# Redesigning an antibody against D-alanyl carrier protein

The target was the D-alanyl carrier protein of Bacillus licheniformis, a small protein that ferries D-alanine destined for cell wall teichoic acids. The binder was an antibody Fv, with heavy and light variable domains.

Target sequence: MDFNQEVLSVLAEVCQDDIVKENPDIDIFEEGILDSFGTVELLLAFESHFNITVPITEFDRDAWNTPNQIIKQLNELR

Starting antibody: VH: EVQLQQSGAELVRPGASVKLSCTTSGFPVRLLIMHWVKQRPEQGLEWIGRLWDDFDETKYDPKFQGKATITVDTSSNTAYLHLSSLTSEDTAVYYCDGLDFLYFLDYWGPGTSVTVSS VL: DIVMTQSPSSLTVTTGEKVTMTCKSSQSLKVNYLGNAYLTWYQQKPGQSPKLLIYWASTRASGVPDRFTGSGSGTDFTLSISGVQAEDLAVYYCQNFDSDGSTFGAGTKLELK

Predicted complex (target, then binder):
Amino acid sequence: MDFNQEVLSVLAEVCQDDIVKENPDIDIFEEGILDSFGTVELLLAFESHFNITVPITEFDRDAWNTPNQIIKQLNELR
Amino acid sequence: EVQLQQSGAELVRPGASVKLSCTTSGFPVRLLIMHWVKQRPEQGLEWIGRLWDDFDETKYDPKFQGKATITVDTSSNTAYLHLSSLTSEDTAVYYCDGLDFLYFLDYWGPGTSVTVSS
Amino acid sequence: DIVMTQSPSSLTVTTGEKVTMTCKSSQSLKVNYLGNAYLTWYQQKPGQSPKLLIYWASTRASGVPDRFTGSGSGTDFTLSISGVQAEDLAVYYCQNFDSDGSTFGAGTKLELK
């Protein structure tokens, strides 16, 4: 499984919703798919699965708001 | 070093209001889940509510709905607890508890004593 | 609303003994993405603010000695102290803390003989 597919799988697991795989341009915050607790769990999942640490201060809901944007951001950090 | 400083003791009359403050140093208050906790004399801990400014989220225990209001001023790095219509039941120590939920780092203030007496 | 029931209400022990206290919730607690319950334990020594001991049911907070062990899942949770020391004199509280809110138990008071 390539990295982008792994990110989508982690997103689907944390969000408990496969829509993130089906529509990777969906805004996960505006659609209520991910809340504040889920956001922190997602950052922890990125650390555990990818060894990527994203400080919550750098997690911008406007720049990290879709699965495709999250993939882009994580590829720039890896 | 992260520290929470709380405002001084309050002696207030029944029916009055009071506003307690909790100032954070060493960390932005907007990133903490700011809890407020009540402890009456010789009693246990009661959760009042919380505010997480970065997510614009505020929650209250139903017992404190209409009694307590939690706010934050990020420019002064200070959280507030407003208590209205005070009665003898409100006589307690009030703690602020700042939680960095990402790393589960927990910071408690020293508490503010509020005494409601006629 | 979740009710957190702690037992016993108090314990009296001598130093070096192992103690166990329990916390029971009225319904199964929510879990994080790793399956660990949103259950915390606090220690409050006389005249002091509470201090976090355990989070996610079993994870020790930074600086907490190895003698403190949290366990449990669902509705039943346990805090154990192996080899109780004089500085462990405190009231111990469990707390459920999740996206819907929070509830403390009534506490277990640990006293030394």

The site centred on the target's helical stretch from Ser36 to Ala45, where greasy Phe37, Val40 and Leu44 lay beside acidic Glu41. Val14, Gln16, Asp35, Ile56, Thr57 and Arg61 bordered it.

Below, antibody residues are marked heavy or light and numbered sequentially along each chain, while unmarked residues belong to the target. All structures and outcomes are computed predictions, untested by experiment.

## 1. Heavy Phe101Tyr

Heavy Phe101, in CDR-H3, rested against the target's Phe37 and Val40. With tyrosine there, the modelled interface improved, and this mutant became the working design.

The ring kept those neighbours and added a hydrogen bond to Glu41, while light Ser99 traded its Phe37 contact for a hydrogen bond to Asp35. Tyrosine probably suited this boundary between greasy and charged surface, offering a ring to one and a hydroxyl to the other.

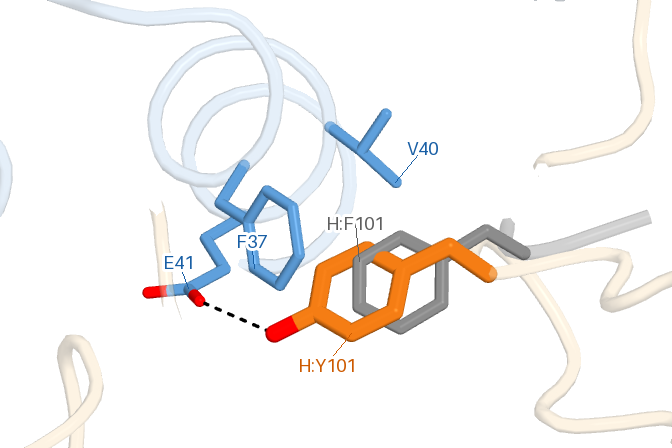
Heavy Phe101Tyr, with the old side chain in gray, the new one in orange, and the target's Phe37, Val40 and Glu41 in blue. Dashes in these pictures mark polar contacts in a single prediction; only those that persist from model to model count as bonds in the text.

## 2. Heavy Arg50His/light Ser99Met

Heavy Arg50, in CDR-H2, lay against Phe37, and light Ser99, in CDR-L3, hydrogen-bonded to Asp35. Replacing both gave a predicted loss.

The histidine found no steady partner, and the methionine touched Phe37 instead of Asp35. The antibody also moved, drawing heavy Ile33, Trp52 and Tyr101 off Phe37. Either replacement could have been responsible.

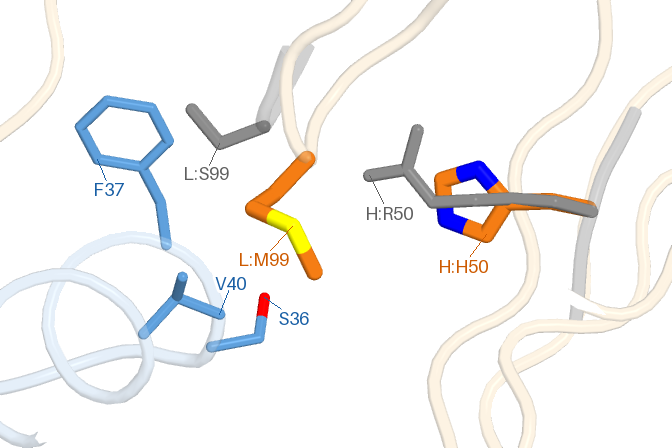
Heavy Arg50His/light Ser99Met near Ser36, Phe37 and Val40, with the old antibody laid onto the new pose.

## 3. Heavy Leu105Glu

Heavy Leu105, in CDR-H3, had no lasting contact with the target. Predicted binding was weaker with glutamate.

The new side chain made no steady contact either, yet the antibody resettled and heavy Tyr101 lost its hydrogen bond to Glu41. The leucine may have supported the loop's shape, or the added negative charge may have suited this acidic target poorly.

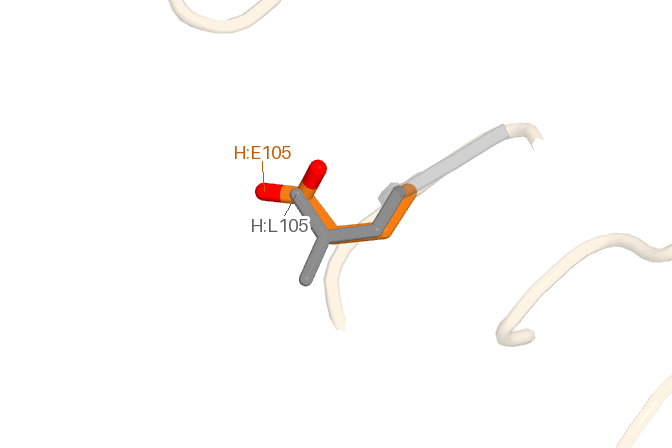
Heavy Leu105Glu, with the old antibody laid onto the new pose and no target residue close enough to draw.

## 4. Light Tyr33Gly

Light Tyr33, in CDR-L1, covered Val14, Glu41, Leu44 and Ala45, and made a backbone hydrogen bond to Glu41. When it became glycine, the modelled interface deteriorated.

Glycine merely grazed Glu13, Val14, Gln16 and Glu41, and the hydrogen bond vanished. Removing the ring probably uncovered the hydrophobic patch and loosened the loop.

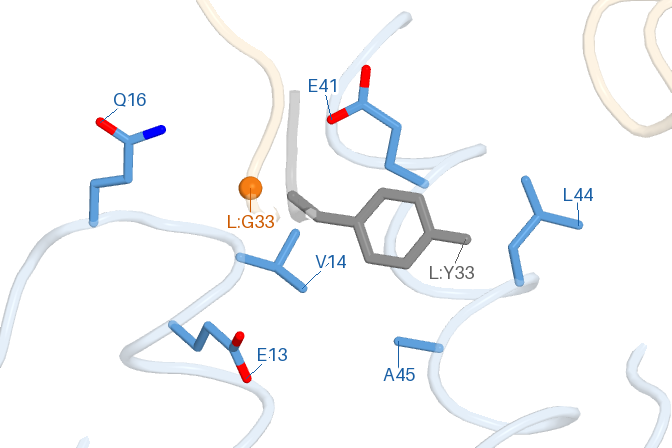
Light Tyr33Gly beside Glu13, Val14, Gln16, Glu41, Leu44 and Ala45.

## 5. Light Tyr33Phe

The same tyrosine, spanning Val14, Glu41, Leu44 and Ala45, next became phenylalanine. Predicted binding was essentially unchanged, and the working design retained tyrosine.

Phenylalanine reproduced the packing and the backbone hydrogen bond, suggesting that the ring mattered here and the hydroxyl was dispensable.

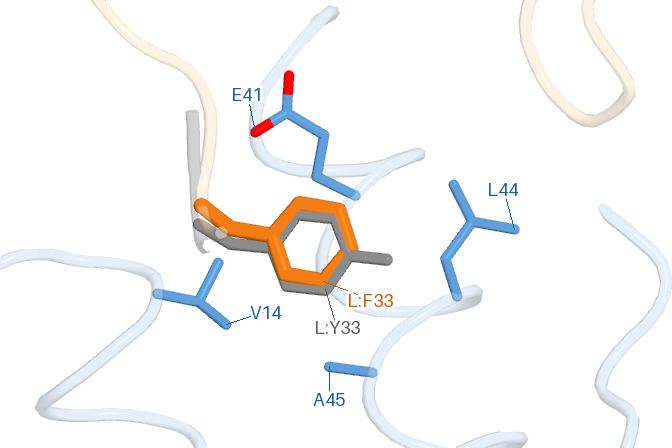
Light Tyr33Phe with Val14, Glu41, Leu44 and Ala45.

## 6. Heavy Arg50Val

Heavy Arg50, which leaned on Phe37, was replaced with valine. This was predicted to diminish binding.

Valine made no steady target contact, and heavy Ile33 also lost Phe37. As with the earlier histidine, the side chain was probably too short to take over from arginine.

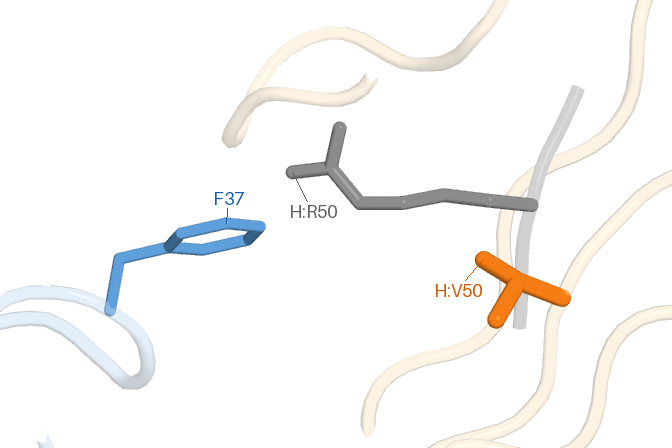
Heavy Arg50Val and the target's Phe37.

## 7. Light Asp98Leu

Light Asp98, in CDR-L3, only brushed Phe37. Leucine in its place brought a predicted loss.

The leucine made similarly faint contact, but the antibody changed position, and heavy Ile33, Arg50 and Tyr101 all left Phe37. The local contacts did not explain this, though aspartate may have helped shape the loop.

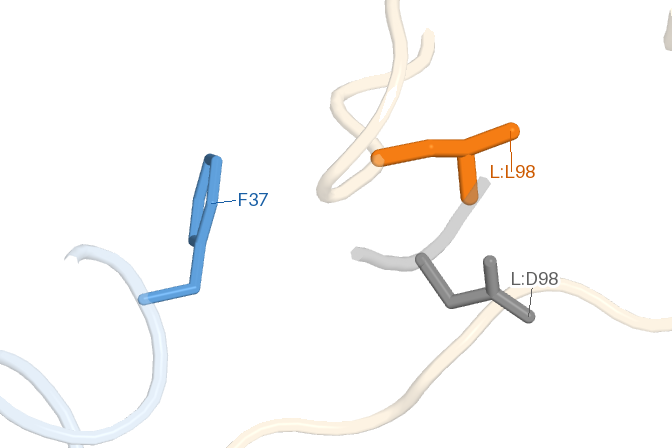
Light Asp98Leu and the target's Phe37.

## 8. Heavy Leu31Ser/Glu57Thr

Heavy Leu31, in CDR-H1, touched Thr57, while heavy Glu57, in CDR-H2, hydrogen-bonded to Ser36. The modelled interface deteriorated in the double mutant.

Serine only skimmed Ile56, and threonine hardly reached Ser36. The antibody shifted, and heavy Tyr101 lost its hydrogen bond to Glu41. Both shorter side chains gave up contacts, so neither could be singled out.

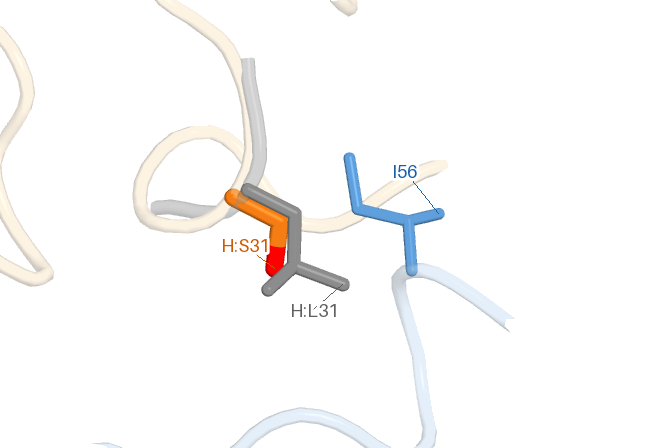
Heavy Leu31Ser near Ile56, with the old antibody laid onto the new pose.

## 9. Heavy Tyr101Leu/light Leu34Lys

Heavy Tyr101 met Phe37 and Val40 and hydrogen-bonded to Glu41, whereas light Leu34, in CDR-L1, had no steady target partner. Together, the replacements weakened predicted binding.

The new leucine kept Phe37 and Val40 but lost Glu41, and the lysine found no partner. The missing hydrogen bond was a plausible cause, although this mutant could not separate the two changes.

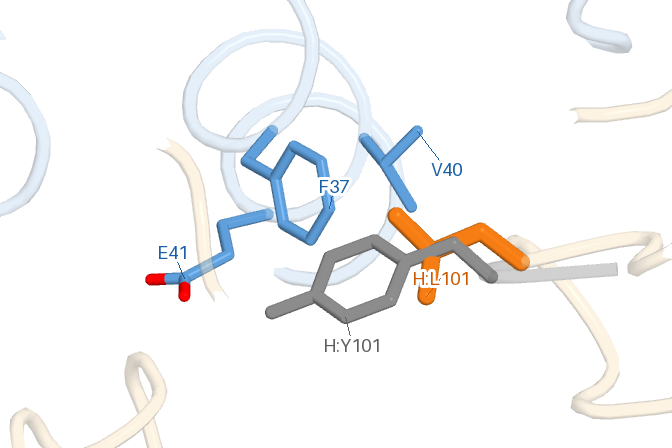
Heavy Tyr101Leu with Phe37, Val40 and Glu41.

## 10. Light Asn32Tyr

Light Asn32, in CDR-L1, sat at the fringe of Gln16 and Glu41. The tyrosine mutant showed a predicted loss.

Its ring reached Phe37 and Glu41, but heavy Tyr101 lost its hydrogen bond, heavy Ile33 left Phe37, and heavy Leu102 left Val40. The added bulk seemed to crowd a region that was already well served.

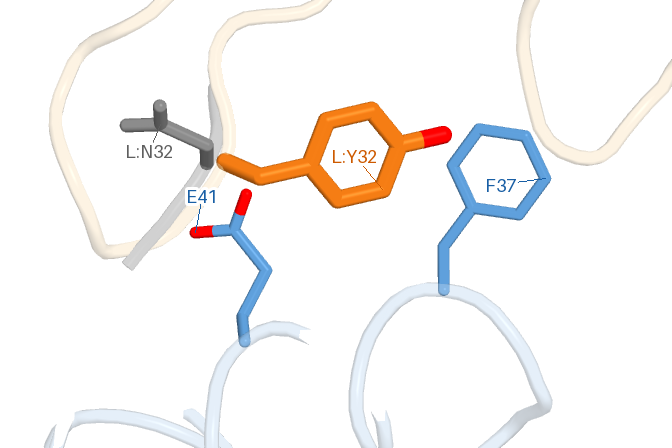
Light Asn32Tyr with Phe37 and Glu41.

## 11. Light Tyr33His

Histidine was tried in place of light Tyr33, the ring over Val14, Glu41, Leu44 and Ala45. Predicted binding came out weaker.

Histidine held on to Val14 and the backbone hydrogen bond, and even added a hydrogen bond to Glu41, but lost Leu44 and Ala45. Taken with glycine and phenylalanine, this suggested that hydrophobic coverage counted for more here than an extra polar contact.

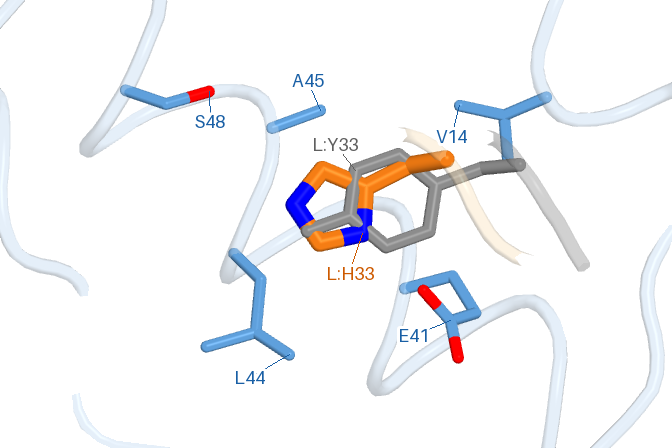
Light Tyr33His with Val14, Glu41, Leu44, Ala45 and Ser48.

## 12. Heavy Tyr101Leu

Heavy Tyr101, which bridged Phe37, Val40 and Glu41, was now changed to leucine alone. The modelled interface deteriorated.

Leucine again kept only the hydrophobic partners, while light Ser99 lost its hydrogen bond to Asp35 and light Tyr33 slipped off Leu44. This replacement was thus costly even without light Leu34Lys, probably because leucine, like the original phenylalanine, could not hydrogen-bond to Glu41.

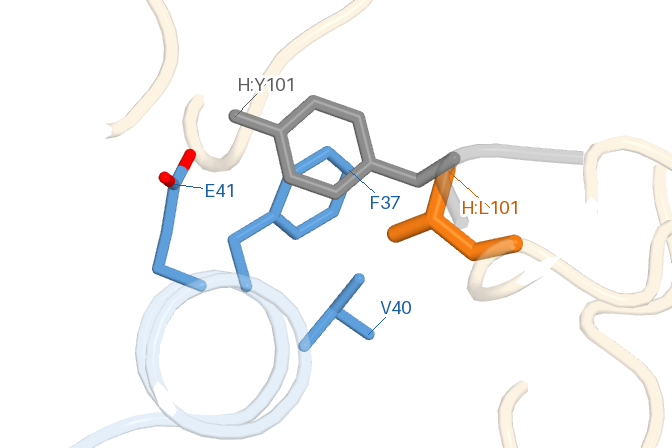
Heavy Tyr101Leu, as a single replacement, with Phe37, Val40 and Glu41.

## 13. Heavy Tyr101Arg/light Asp98Glu

Heavy Tyr101 engaged Phe37, Val40 and Glu41, and light Asp98 lay at the edge of Phe37. This pair of replacements was predicted to diminish binding.

Arginine might have paired with Glu41, but in the repositioned complex it only grazed Val40, Ile56 and Phe59. The glutamate stayed marginal to Phe37. Losing the ring probably hurt, though a contribution from light Asp98Glu could not be excluded.

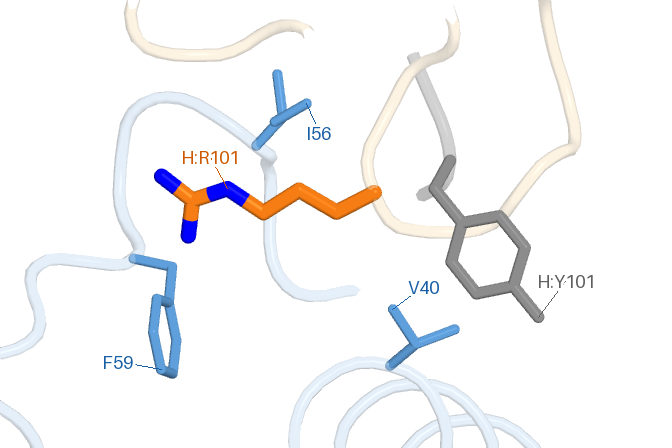
Heavy Tyr101Arg near Val40, Ile56 and Phe59, with the old antibody laid onto the new pose.

## 14. Heavy Arg30Ala/Asp54Leu

Heavy Arg30, in CDR-H1, made glancing contact with Thr57, and heavy Asp54, in CDR-H2, had no steady target partner. The double mutant gave a predicted gain and became the working design.

Leucine now nestled against Ile56, while alanine had no lasting contact. Trading a carboxylate for a greasy side chain beside Ile56 was a likely benefit, but neither replacement was tested alone.

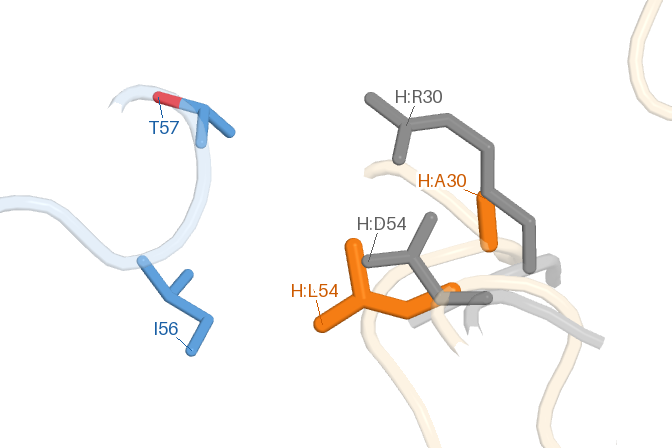
Heavy Arg30Ala/Asp54Leu with Ile56 and Thr57.

## 15. Heavy Ile33Asp

Heavy Ile33, in CDR-H1, pressed against Phe37. With aspartate, predicted binding was weaker.

The aspartate had no steady target contact. The antibody moved, taking heavy Arg50 and Trp52 off Phe37 and bringing heavy Glu57 near the like-charged Asp35. A carboxylate probably made a poor lining for the pocket around Phe37.

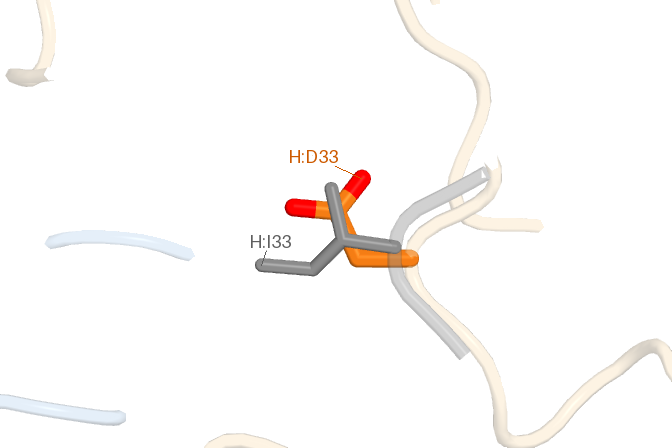
Heavy Ile33Asp, with the old antibody laid onto the new pose and no target residue close enough to draw.

## 16. Heavy Leu31Ile

Heavy Leu31, by now touching both Ile56 and Thr57, was replaced with isoleucine. The modelled interface held about steady, so leucine stayed.

Isoleucine met the same neighbours, suggesting that this edge accepted either branching pattern.

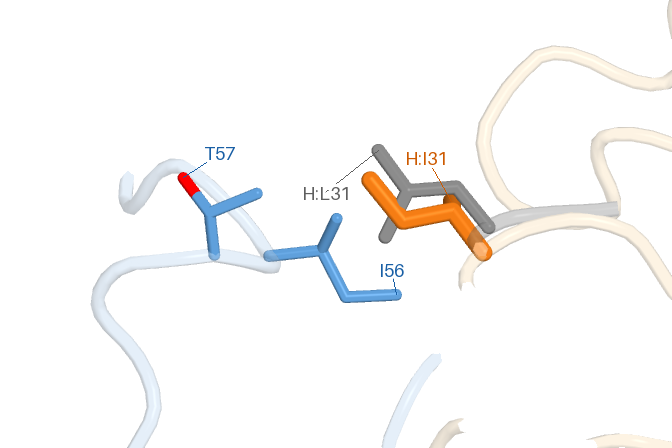
Heavy Leu31Ile with Ile56 and Thr57.

## What this target wants

The best design was mutant 14, carrying heavy Arg30Ala/Asp54Leu/Phe101Tyr and the original light chain. Its predicted binding was far stronger than that of the starting antibody, although confidence in the modelled interface was only moderate.

Final antibody: VH: EVQLQQSGAELVRPGASVKLSCTTSGFPVALLIMHWVKQRPEQGLEWIGRLWDLFDETKYDPKFQGKATITVDTSSNTAYLHLSSLTSEDTAVYYCDGLDYLYFLDYWGPGTSVTVSS VL: DIVMTQSPSSLTVTTGEKVTMTCKSSQSLKVNYLGNAYLTWYQQKPGQSPKLLIYWASTRASGVPDRFTGSGSGTDFTLSISGVQAEDLAVYYCQNFDSDGSTFGAGTKLELK

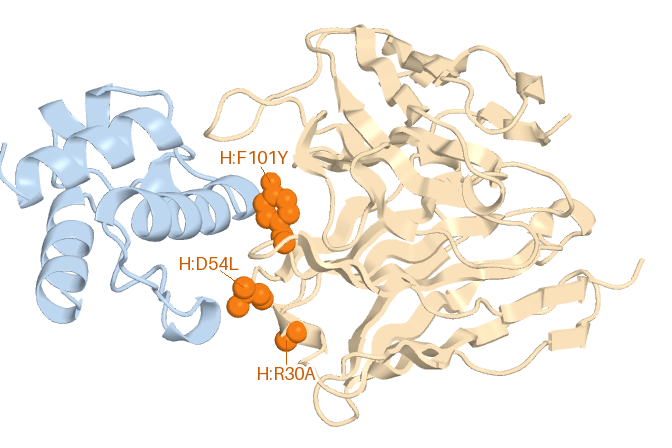
The final complex, with the target in pale blue, the antibody in pale orange, and side chains that differ from the start as orange spheres.

The predictions favored a well-enclosed Phe37, surrounded by hydrophobic heavy Ile33, long heavy Arg50 and the rings of heavy Trp52, heavy Tyr101, light Tyr38 and light Phe97. Heavy 101 did best as tyrosine, which could also hydrogen-bond to Glu41. Light 33 needed a large hydrophobic ring, either tyrosine or phenylalanine, over Val14, Leu44 and Ala45.

Near Ile56, the preferred designs had leucine or isoleucine at heavy 31 and leucine at heavy 54, the latter tested only alongside heavy Ala30. Heavy Phe55 and Leu102 covered Val40, while heavy Glu57 and light Ser99 supplied hydrogen bonds to Ser36 and Asp35.

The predictions disfavored shortening heavy Arg50, putting acids at heavy 33 or 105, and introducing tyrosine at light 32 or leucine at light 98. New contacts were generally a poor trade when they disturbed those already made with Phe37 and Glu41.